Interface edits in a minibinder against an integron gene cassette protein

The target is a bacterial integron gene cassette protein: MPQVLILDSTGGALTARNLKDTLETALHTIVAKELGTSDILLDPSKVGVVTIPCSMNYFEAGPTSQICIMVFAHWSQEREDNLESVRVPQIAAGVREILPEDICGGVFVRLAPGGFAKF

The starting minibinder is: YEKELKELIKAVKKKGIDDPELFEALEKALSGEFKNPEESLQKVIKAFDKAVERHGVKNPFEILEIILDPVIRHLYGYGH

The two are predicted to dock like this:
């Protein structure tokens, strides 16, 4: 189950501009789509999204506002094959379409080895 | 979690942060002391922000990645 962390260094602007809920909701769908594989069809409800306020700009994005989106998910060969070339850029593009031009940031995706089994 | 915490603290110290308040937040997050996973993340991130401010490290994102990998895995359990 992927987990998305939005590190919000905008000083409360996401909430004040009513963007937080919209961004969180969209990330459920965007991440489920972009991390889906032929073997795993991700339901947006299976993606966790949380926004954490922070005081530091951990990415070099711009001088006005910053967010850092970190995505943690299980490693698979299918995800890794095009992670940097397709999946990460597509997640970033989806976020860019939601946010106004004065809010900048970046997307980081970490795939961690692990196992999952139903019973 | 005590072994995981010890190795995490060692790795963070090696990167230039020896901050008892950060290590306390990490311990509480990994021991399940906080109310819920979101609160655990909030406390860890807040403590890390302050530690970076105090110590002025060159690559804070690298250290944040080192911290968040085991914390997120513990709180949300990548399907263990």
């Amino acid at each position: 189950m992927p987990q998305v962390l939005i590190l919000d260094s905008t000083g409360g602007a996401l909430t004040a501009r009513n963007l937080k809920d919209t961004l969180e909701t969209a990330l459920h769908t965007i991440v489920a789509k972009e991390l889906g594989t032929s073997d795993i069809l991700l339901d947006p409800s299976k993606v966790g999204v949380v926004t954490i306020p922070c005081s530091m700009n951990y990415f070099e994005a711009g001088p006005t506002s910053q967010i850092c989106i970190m995505v943690f998910a299980h490693w698979s060969q299918e995800r890794e094959d095009n992670l940097e070339s397709v999946r990460v850029p597509q997640i970033a593009a989806g976020v860019r379409e939601i946010l106004p031009e004065d809010i900048c940031g970046g997307v980081f995706v970490r795939l961690a080895p692990g196992g999952f089994a139903k019973f | 979690y005590e072994k995981e915490l010890k190795e995490l603290i060692k790795a963070v110290k090696k990167k230039g942060i020896d901050d008892p308040e950060l290590f306390e937040a990490l311990e509480k997050a990994l021991s399940g002391e906080f109310k819920n996973p979101e609160e655990s993340l909030q406390k860890v991130i807040k403590a890390f922000d302050k530690a970076v401010e105090r110590h002025g490290v060159k690559n804070p994102f690298e250290i944040l990645e080192i911290i968040l990998d085991p914390v997120i895995r513990h709180l949300y359990g990548y399907g263990h």

All structures and effects described here are computational predictions, assessed at the binding interface rather than measured.

The first design combines the binder edits F48→H, D69→E and G79→H. Originally, F48 rests on target Y58, D69 forms a salt bridge with target R110, and G79 grazes target H74. If we introduce these edits, predicted binding holds steady, and the starting binder remains the current lead. E69 trades the salt bridge for contact with target F72, while both histidines make only glancing contact. The gains and losses may offset each other.

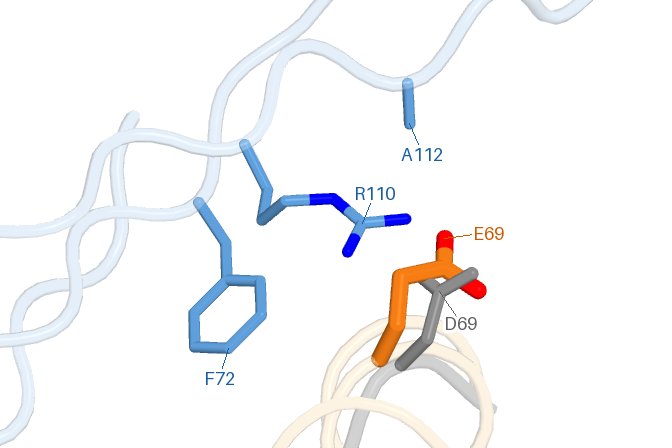
Binder edit D69→E near target F72, R110 and A112, with the old side chain gray, the new one orange and target residues blue. Only one of the repeated predictions is pictured each time, with dashes for its possible hydrogen bonds; some don't hold up in repeat predictions, and the text doesn't count them.

The next design makes E38→A, F61→Y, L64→I and H80→R. E38 contacts target V50, F61 sits among target Y58, F59, C68, M70 and F108, L64 meets target Y58, and H80 has no stable partner. For predicted binding, the combination is detrimental. Y61 loses target Y58, C68 and M70, and A38 and I64 contribute little. The added hydroxyl may suit this hydrophobic patch poorly, though its effect is not isolated.

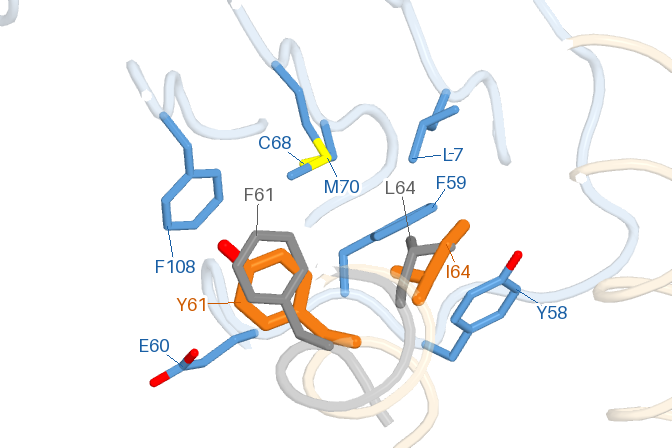
F61→Y and L64→I near target Y58, F59, E60, C68, M70 and F108.

D49→N, D69→T and Y78→F alter residues that hydrogen-bond to target S55 and Y58, pair with target R110, and lie against target F72, H74 and A112, respectively. This variant is expected to roughly keep the affinity of the current lead and is not adopted. N49 still bonds to target Y58, but the links to target S55 and H74 and the salt bridge disappear, suggesting that they are dispensable here.

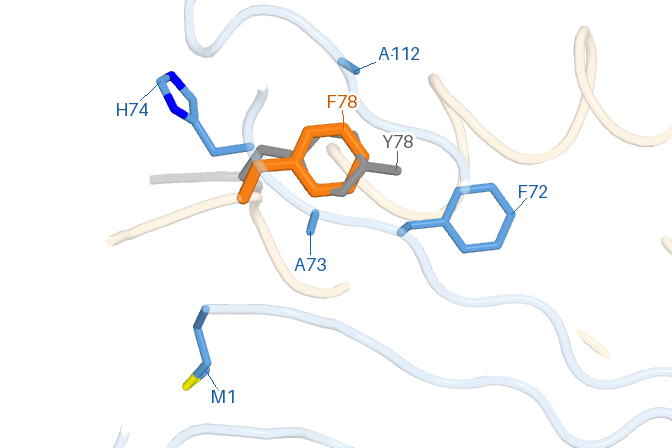
Y78→F near target F72, H74 and A112.

Another design combines L41→G, Q42→I, L64→Y and D69→W. L41 touches target L5 and I52, Q42 target I52, L64 target Y58, and D69 target R110. Once these edits are made, the binder is predicted to grip more loosely than the current lead. No reliable pose emerges, so contacts cannot explain the result. Glycine may destabilize helix 3, and the bulky aromatics may crowd the interface.

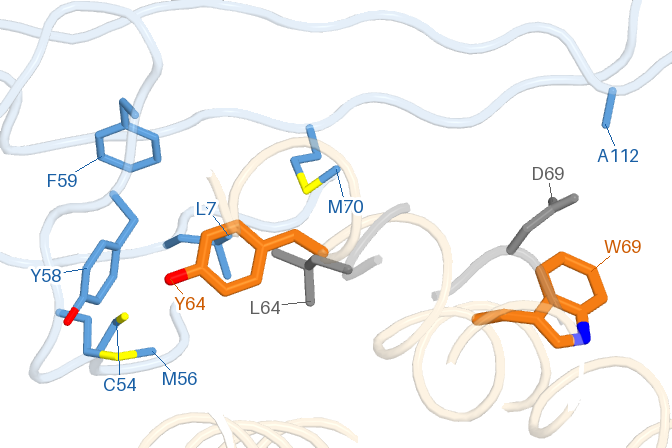
L64→Y and D69→W with target L7, Y58, M70 and A112.

D49→E lengthens a helix 3 side chain that contacts target C54 and M56 and hydrogen-bonds to target S55 and Y58. With this edit, we see tighter predicted binding, and the design becomes the current lead. E49 keeps those bonds, adds one to the backbone of target M56, and also lies against target S55 and Y58. The extra methylene probably lets the carboxylate settle further into this loop.

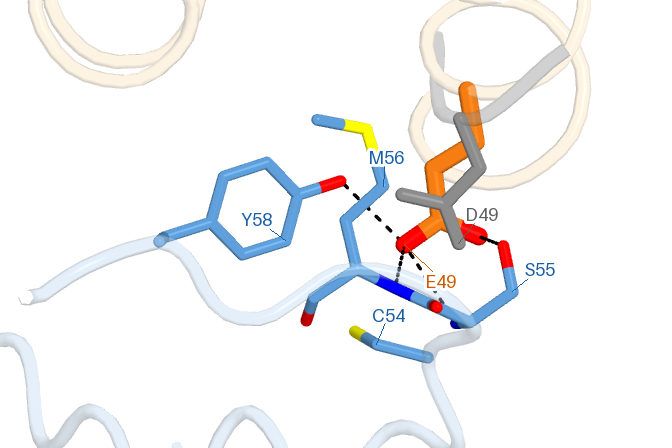
D49→E near target C54, S55, M56 and Y58.

E49→N and V52→A change that loop-binding glutamate and a nearby valine touching target M56. The pair is detrimental to modelled binding. A52 still reaches target M56, but N49 loses the hydrogen bonds to target S55 and M56. The shorter, neutral side chain at position 49 is therefore the likelier cause.

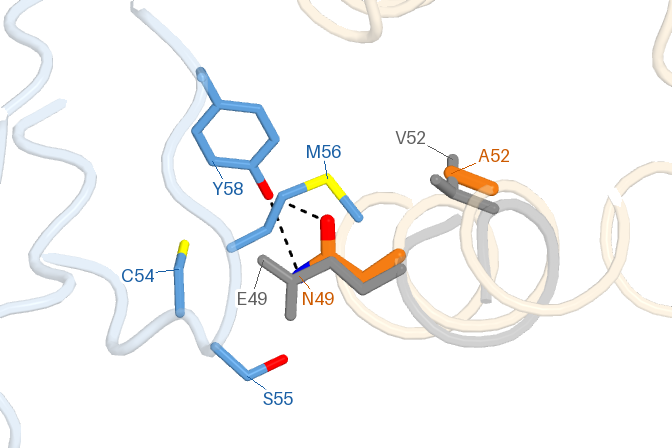
E49→N and V52→A near target C54, S55, M56 and Y58.

E38→R and F48→L replace helix 3 residues resting on target V50 and Y58, respectively. The variant is predicted to lose affinity. R38 gains a hydrogen bond to the backbone of target T51 but brings its positive charge near target K20. L48 makes no stable contact, and binder E49 loses its bond to target Y58. Repulsion and poorer packing may both contribute.

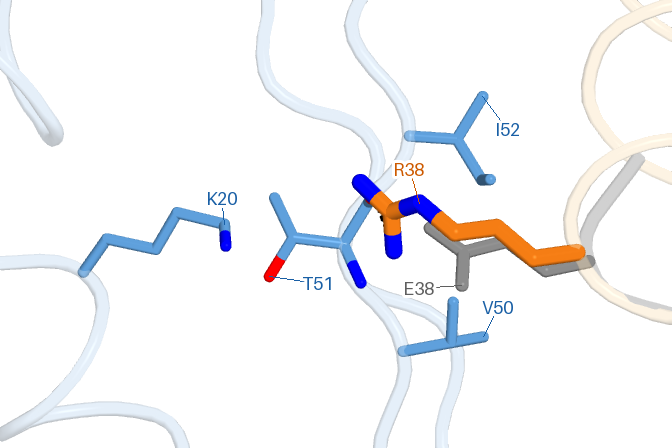
E38→R near target K20, V50, T51 and I52.

Y78→M and H80→I alter the binder's tail, where Y78 now contacts target F72 and A73 and H80 has no consistent partner. With both made, the binder is expected to grip about as tightly as the current lead, which is retained. M78 preserves the same contacts, suggesting that they need no aromatic ring. I80 adds a backbone hydrogen bond with target M1 without evident benefit.

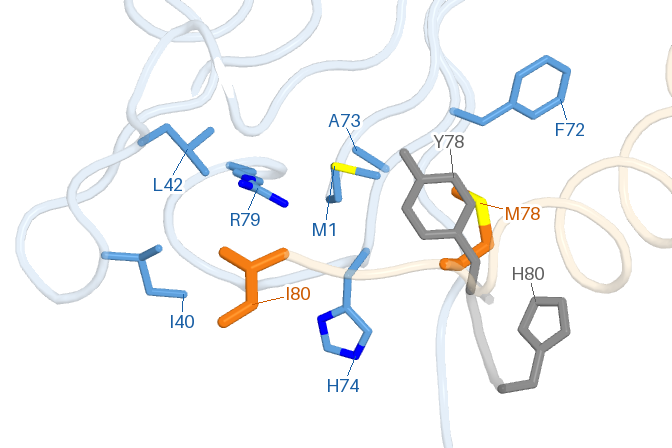
H80→I and Y78→M near target M1, F72, A73 and H74, with the old binder laid onto the new pose.

The next edits are E65→V and G79→P. E65 contacts target F108 and forms a salt bridge with target R110, while G79 only brushes target H74. If we introduce both, computed binding tightens, and this becomes the current lead. V65 gives up the salt bridge but keeps target F108. P79 lies against target F72 and A73 and pairs its backbone with target H74. Proline may stiffen the tail and valine may suit its aromatic neighbor, but their effects are not separated.

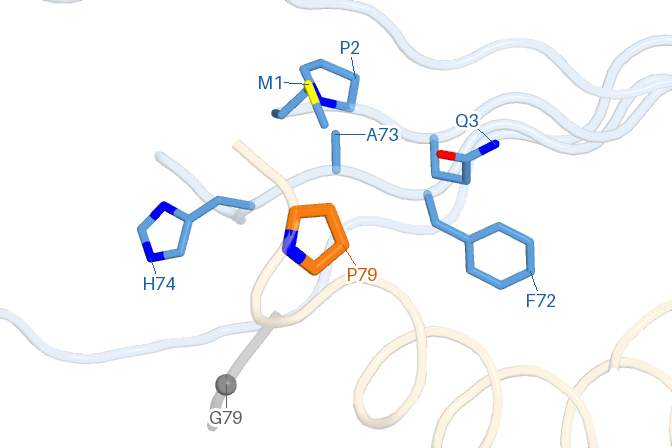
G79→P near target F72, A73 and H74, with the old binder laid onto the new pose.

L64→Y enlarges a helix 4 residue that leans on target Y58. For predicted binding, this edit is strongly detrimental. Y64 contacts target L7 and M70 instead, while binder E49 loses its packing against target Y58 and binder F61 loses target C68. The ring probably takes up too much room and disturbs its neighbors.

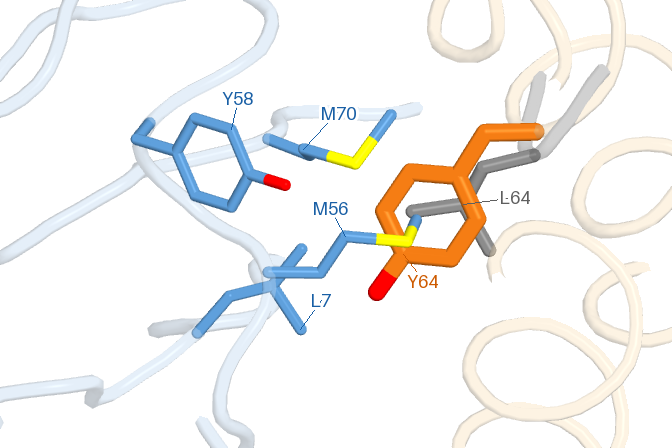
L64→Y near target L7, M56, Y58 and M70.

E49→R and F61→M replace the glutamate bonded to target S55, M56 and Y58 and the ring seated among target Y58, C68, M70 and F108. This variant is predicted to lose a great deal of affinity. R49 makes none of the glutamate's hydrogen bonds, and M61 contacts only target F59. Arginine cannot accept bonds from backbone amides as a carboxylate can, which plausibly explains part of the loss.

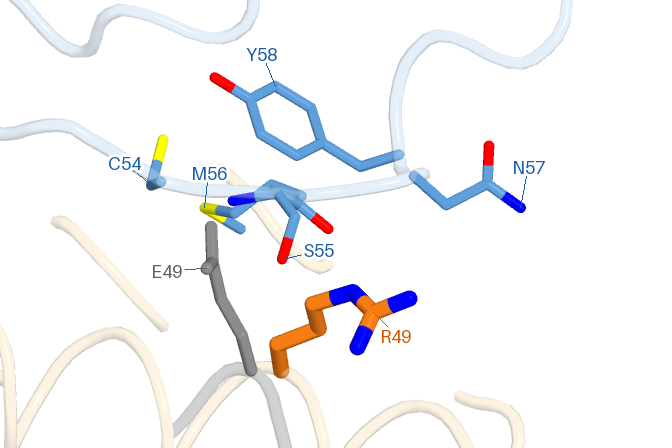
E49→R near target C54, S55, M56, N57 and Y58.

E38→V and I45→A change residues touching target V50 and I52, respectively. Once they are made, the modelled grip is far looser than that of the current lead. V38 keeps its contact, but A45 scarcely reaches target I52. Binder Q42 also loses that partner, and binder E49 loses its bond to target Y58. Removing hydrophobic bulk at position 45 may unseat helix 3.

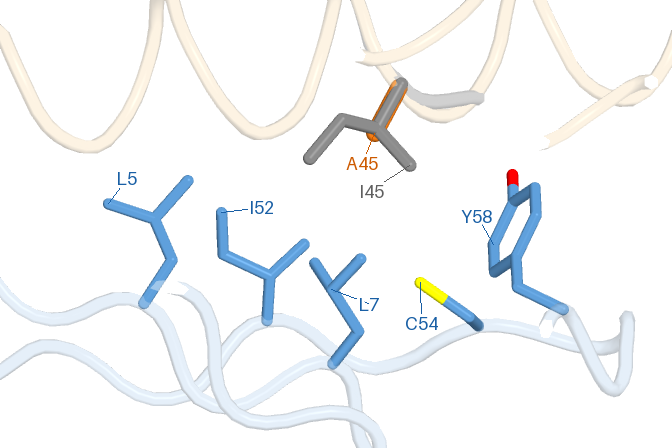
I45→A near target L5, L7, I52, C54 and Y58.

A further design combines I45→V, D69→E, I72→T and H80→S. I45 meets target I52, D69 pairs with target R110, I72 touches target Q3, L5 and F72, and H80 bonds through its backbone to target M1 and R79. With these edits we see tighter predicted binding, and all four pass into the current lead. V45 retains target I52, and T72 retains target Q3 and F72. E69 keeps the salt bridge while lying against target F72 and R110, and S80 adds a hydrogen bond to the backbone of target M1. These additions may explain the gain, though none is isolated.

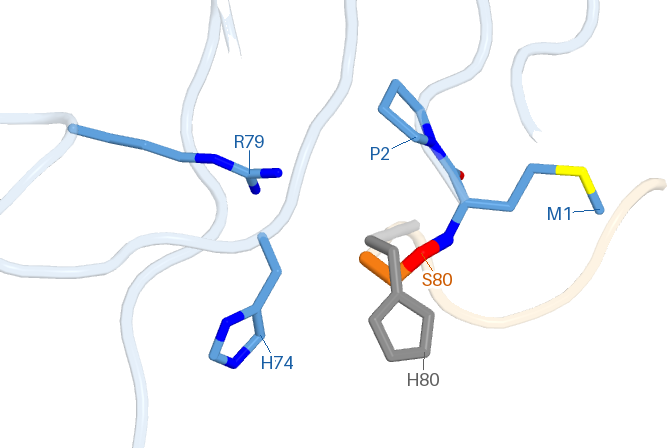
H80→S near target M1, P2, H74 and R79.

Y1→S, K6→R and S31→A alter binder residues with no lasting target contact. The variant is predicted to gain affinity and becomes the current lead. The new residues also stay off the interface. Binder Y78 picks up target H74, but the contacts do not clearly explain the gain.

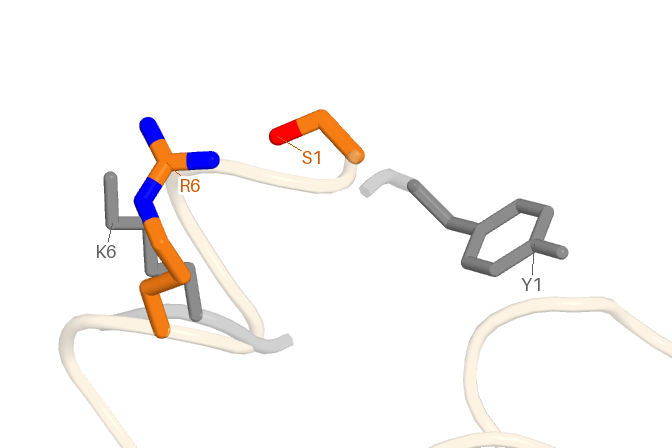
Y1→S and K6→R, with no target residue close enough to draw.

E49→L puts a hydrocarbon side chain in place of the carboxylate bonded to target S55, M56 and Y58. Once it is made, the binder is expected to grip far more loosely. L49 touches target C54 and Y58 but forms no hydrogen bonds, and binder F48 loses target Y58. This single edit suggests that packing cannot replace the polar network.

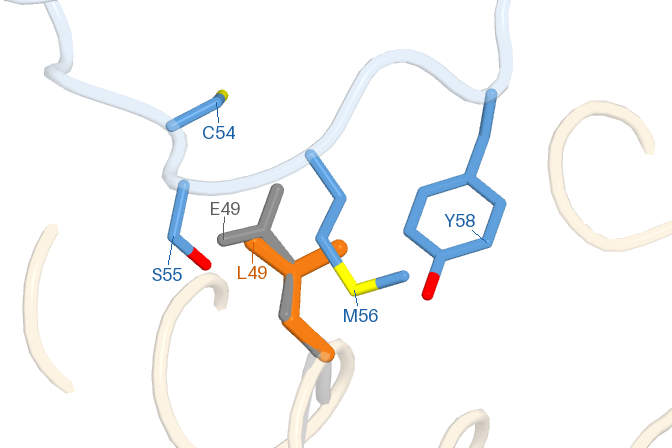
E49→L near target C54, S55, M56 and Y58.

L41→A, F61→L and E69→Q come next. L41 touches target I52, F61 fills the patch of target Y58, C68, M70 and F108, and E69 engages target F72 and R110. If we introduce these edits, predicted binding loosens. A41 makes only faint contact, L61 keeps just target Y58, and Q69 loses the salt bridge. Any of these losses could contribute.

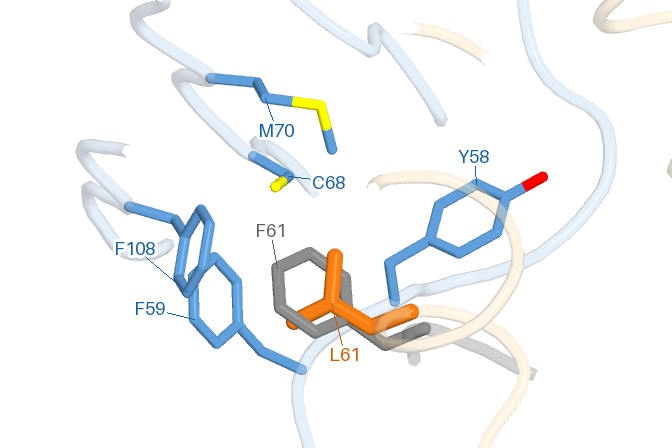
F61→L near target Y58, F59, C68, M70 and F108.

F61→M, L64→R, L68→F and Y76→E all lie on helix 4. F61 occupies its hydrophobic patch, L64 touches target Y58, L68 meets target L5, M70 and F72, and Y76 rests on target Q3. The set is strongly detrimental to computed binding. The pose shifts, R64 bonds to the backbone of target N57, M61 and F68 both lack contact with target M70, and E76 leaves target Q3. A long, charged residue at position 64 may be disruptive, consistent with the poor tolerance of tyrosine there.

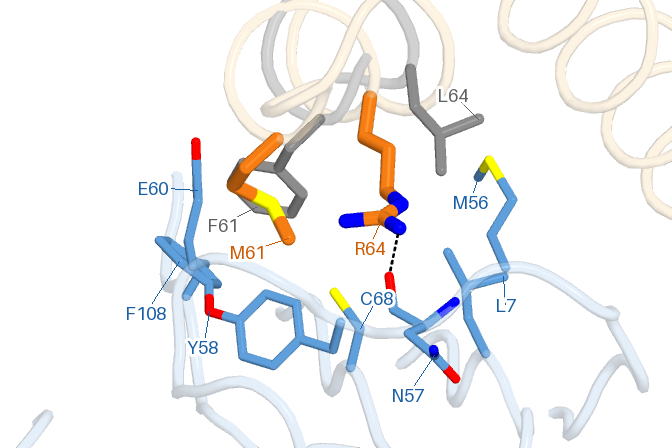
F61→M and L64→R near target N57, Y58, C68 and F108.

Another design makes K43→Q, F48→H and Y78→P. K43 has no stable partner, F48 touches target Y58, and Y78 contacts target H74 and A112 and bonds to the backbone of target P113. The variant is expected to roughly match the affinity of the current lead and is not carried forward. H48 and P78 only skim the target, while binder S80 gains a backbone bond with target H74. Both aromatic residues appear replaceable, perhaps with some compensation from the tail.

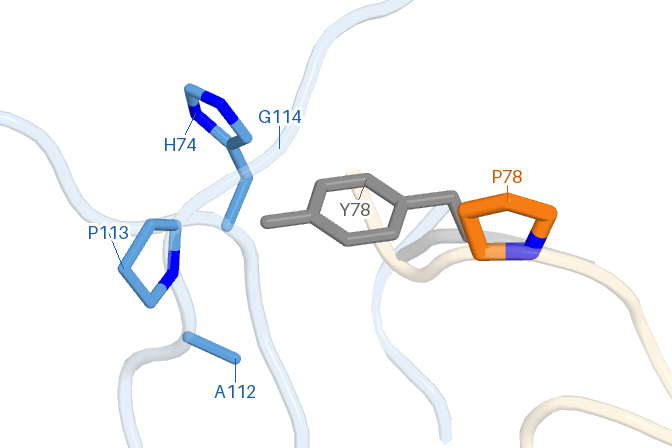
Y78→P near target H74, A112, P113 and G114.

Q42→N, F61→M and Y76→F change residues that contact target P53, the patch around target M70, and target Q3, respectively. With these made, the predicted grip is about as tight as that of the current lead, which is kept. N42 makes only marginal contact, F76 retains target Q3, and M61 reaches target Y58, C68, M70 and F108. Methionine can apparently fill this site, so the earlier losses involving F61→M probably depend on the accompanying edits.

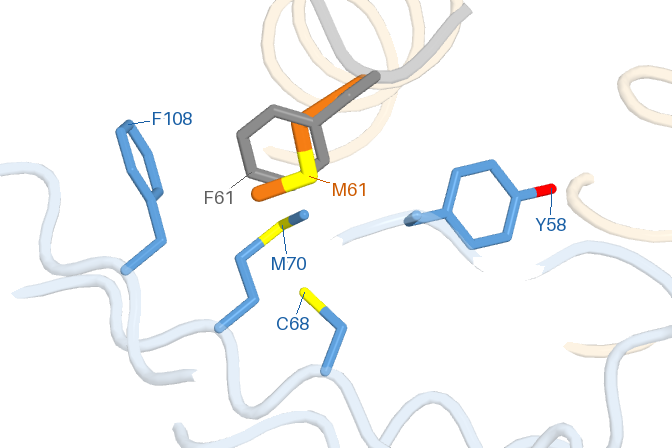
F61→M near target Y58, C68, M70 and F108.

The best design overall carries Y1→S, K6→R, S31→A, I45→V, D49→E, E65→V, D69→E, I72→T, G79→P and H80→S, and is predicted to bind far better than the starting binder. Its sequence is: SEKELRELIKAVKKKGIDDPELFEALEKALAGEFKNPEESLQKVVKAFEKAVERHGVKNPFEILVIILEPVTRHLYGYPS

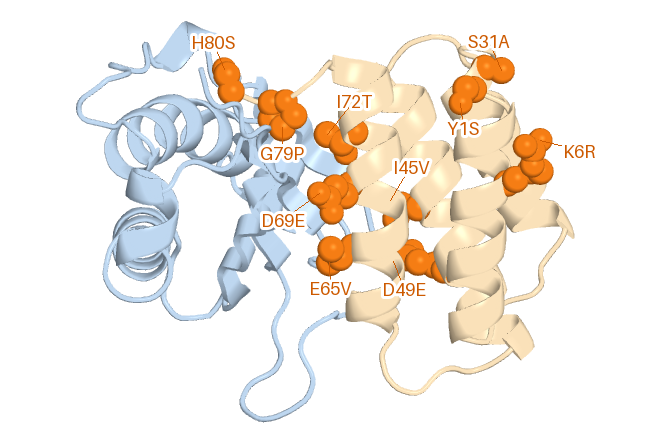
The final complex, with the target pale blue, the binder pale orange and the side chains that differ from the start as orange spheres.

The predictions favor a binder that sets a polar anchor beside closely fitted hydrophobic contacts. The clearest preference is for glutamate at binder position 49, which hydrogen-bonds to target S55, M56 and Y58. On helix 4, they favor phenylalanine or methionine at 61 and leucine at 64, with V65 and L68 extending the nonpolar face over target L5, M70, F72 and F108. On helix 3, leucine at 41 and valine or isoleucine at 45 cover target I52. Binder E69 paired with target R110, and a tail with P79 and S80 bonded to target H74 and M1, also belong to favored designs, though only as parts of combined edits. Binder positions 48 and 78 are more permissive.

The predictions argue most directly against leucine at binder position 49 and tyrosine at 64. Combined edits further suggest avoiding arginine at 49 or 64, asparagine in place of E49, tyrosine or leucine at 61, very small residues at 41 or 45, and positive charge near target K20.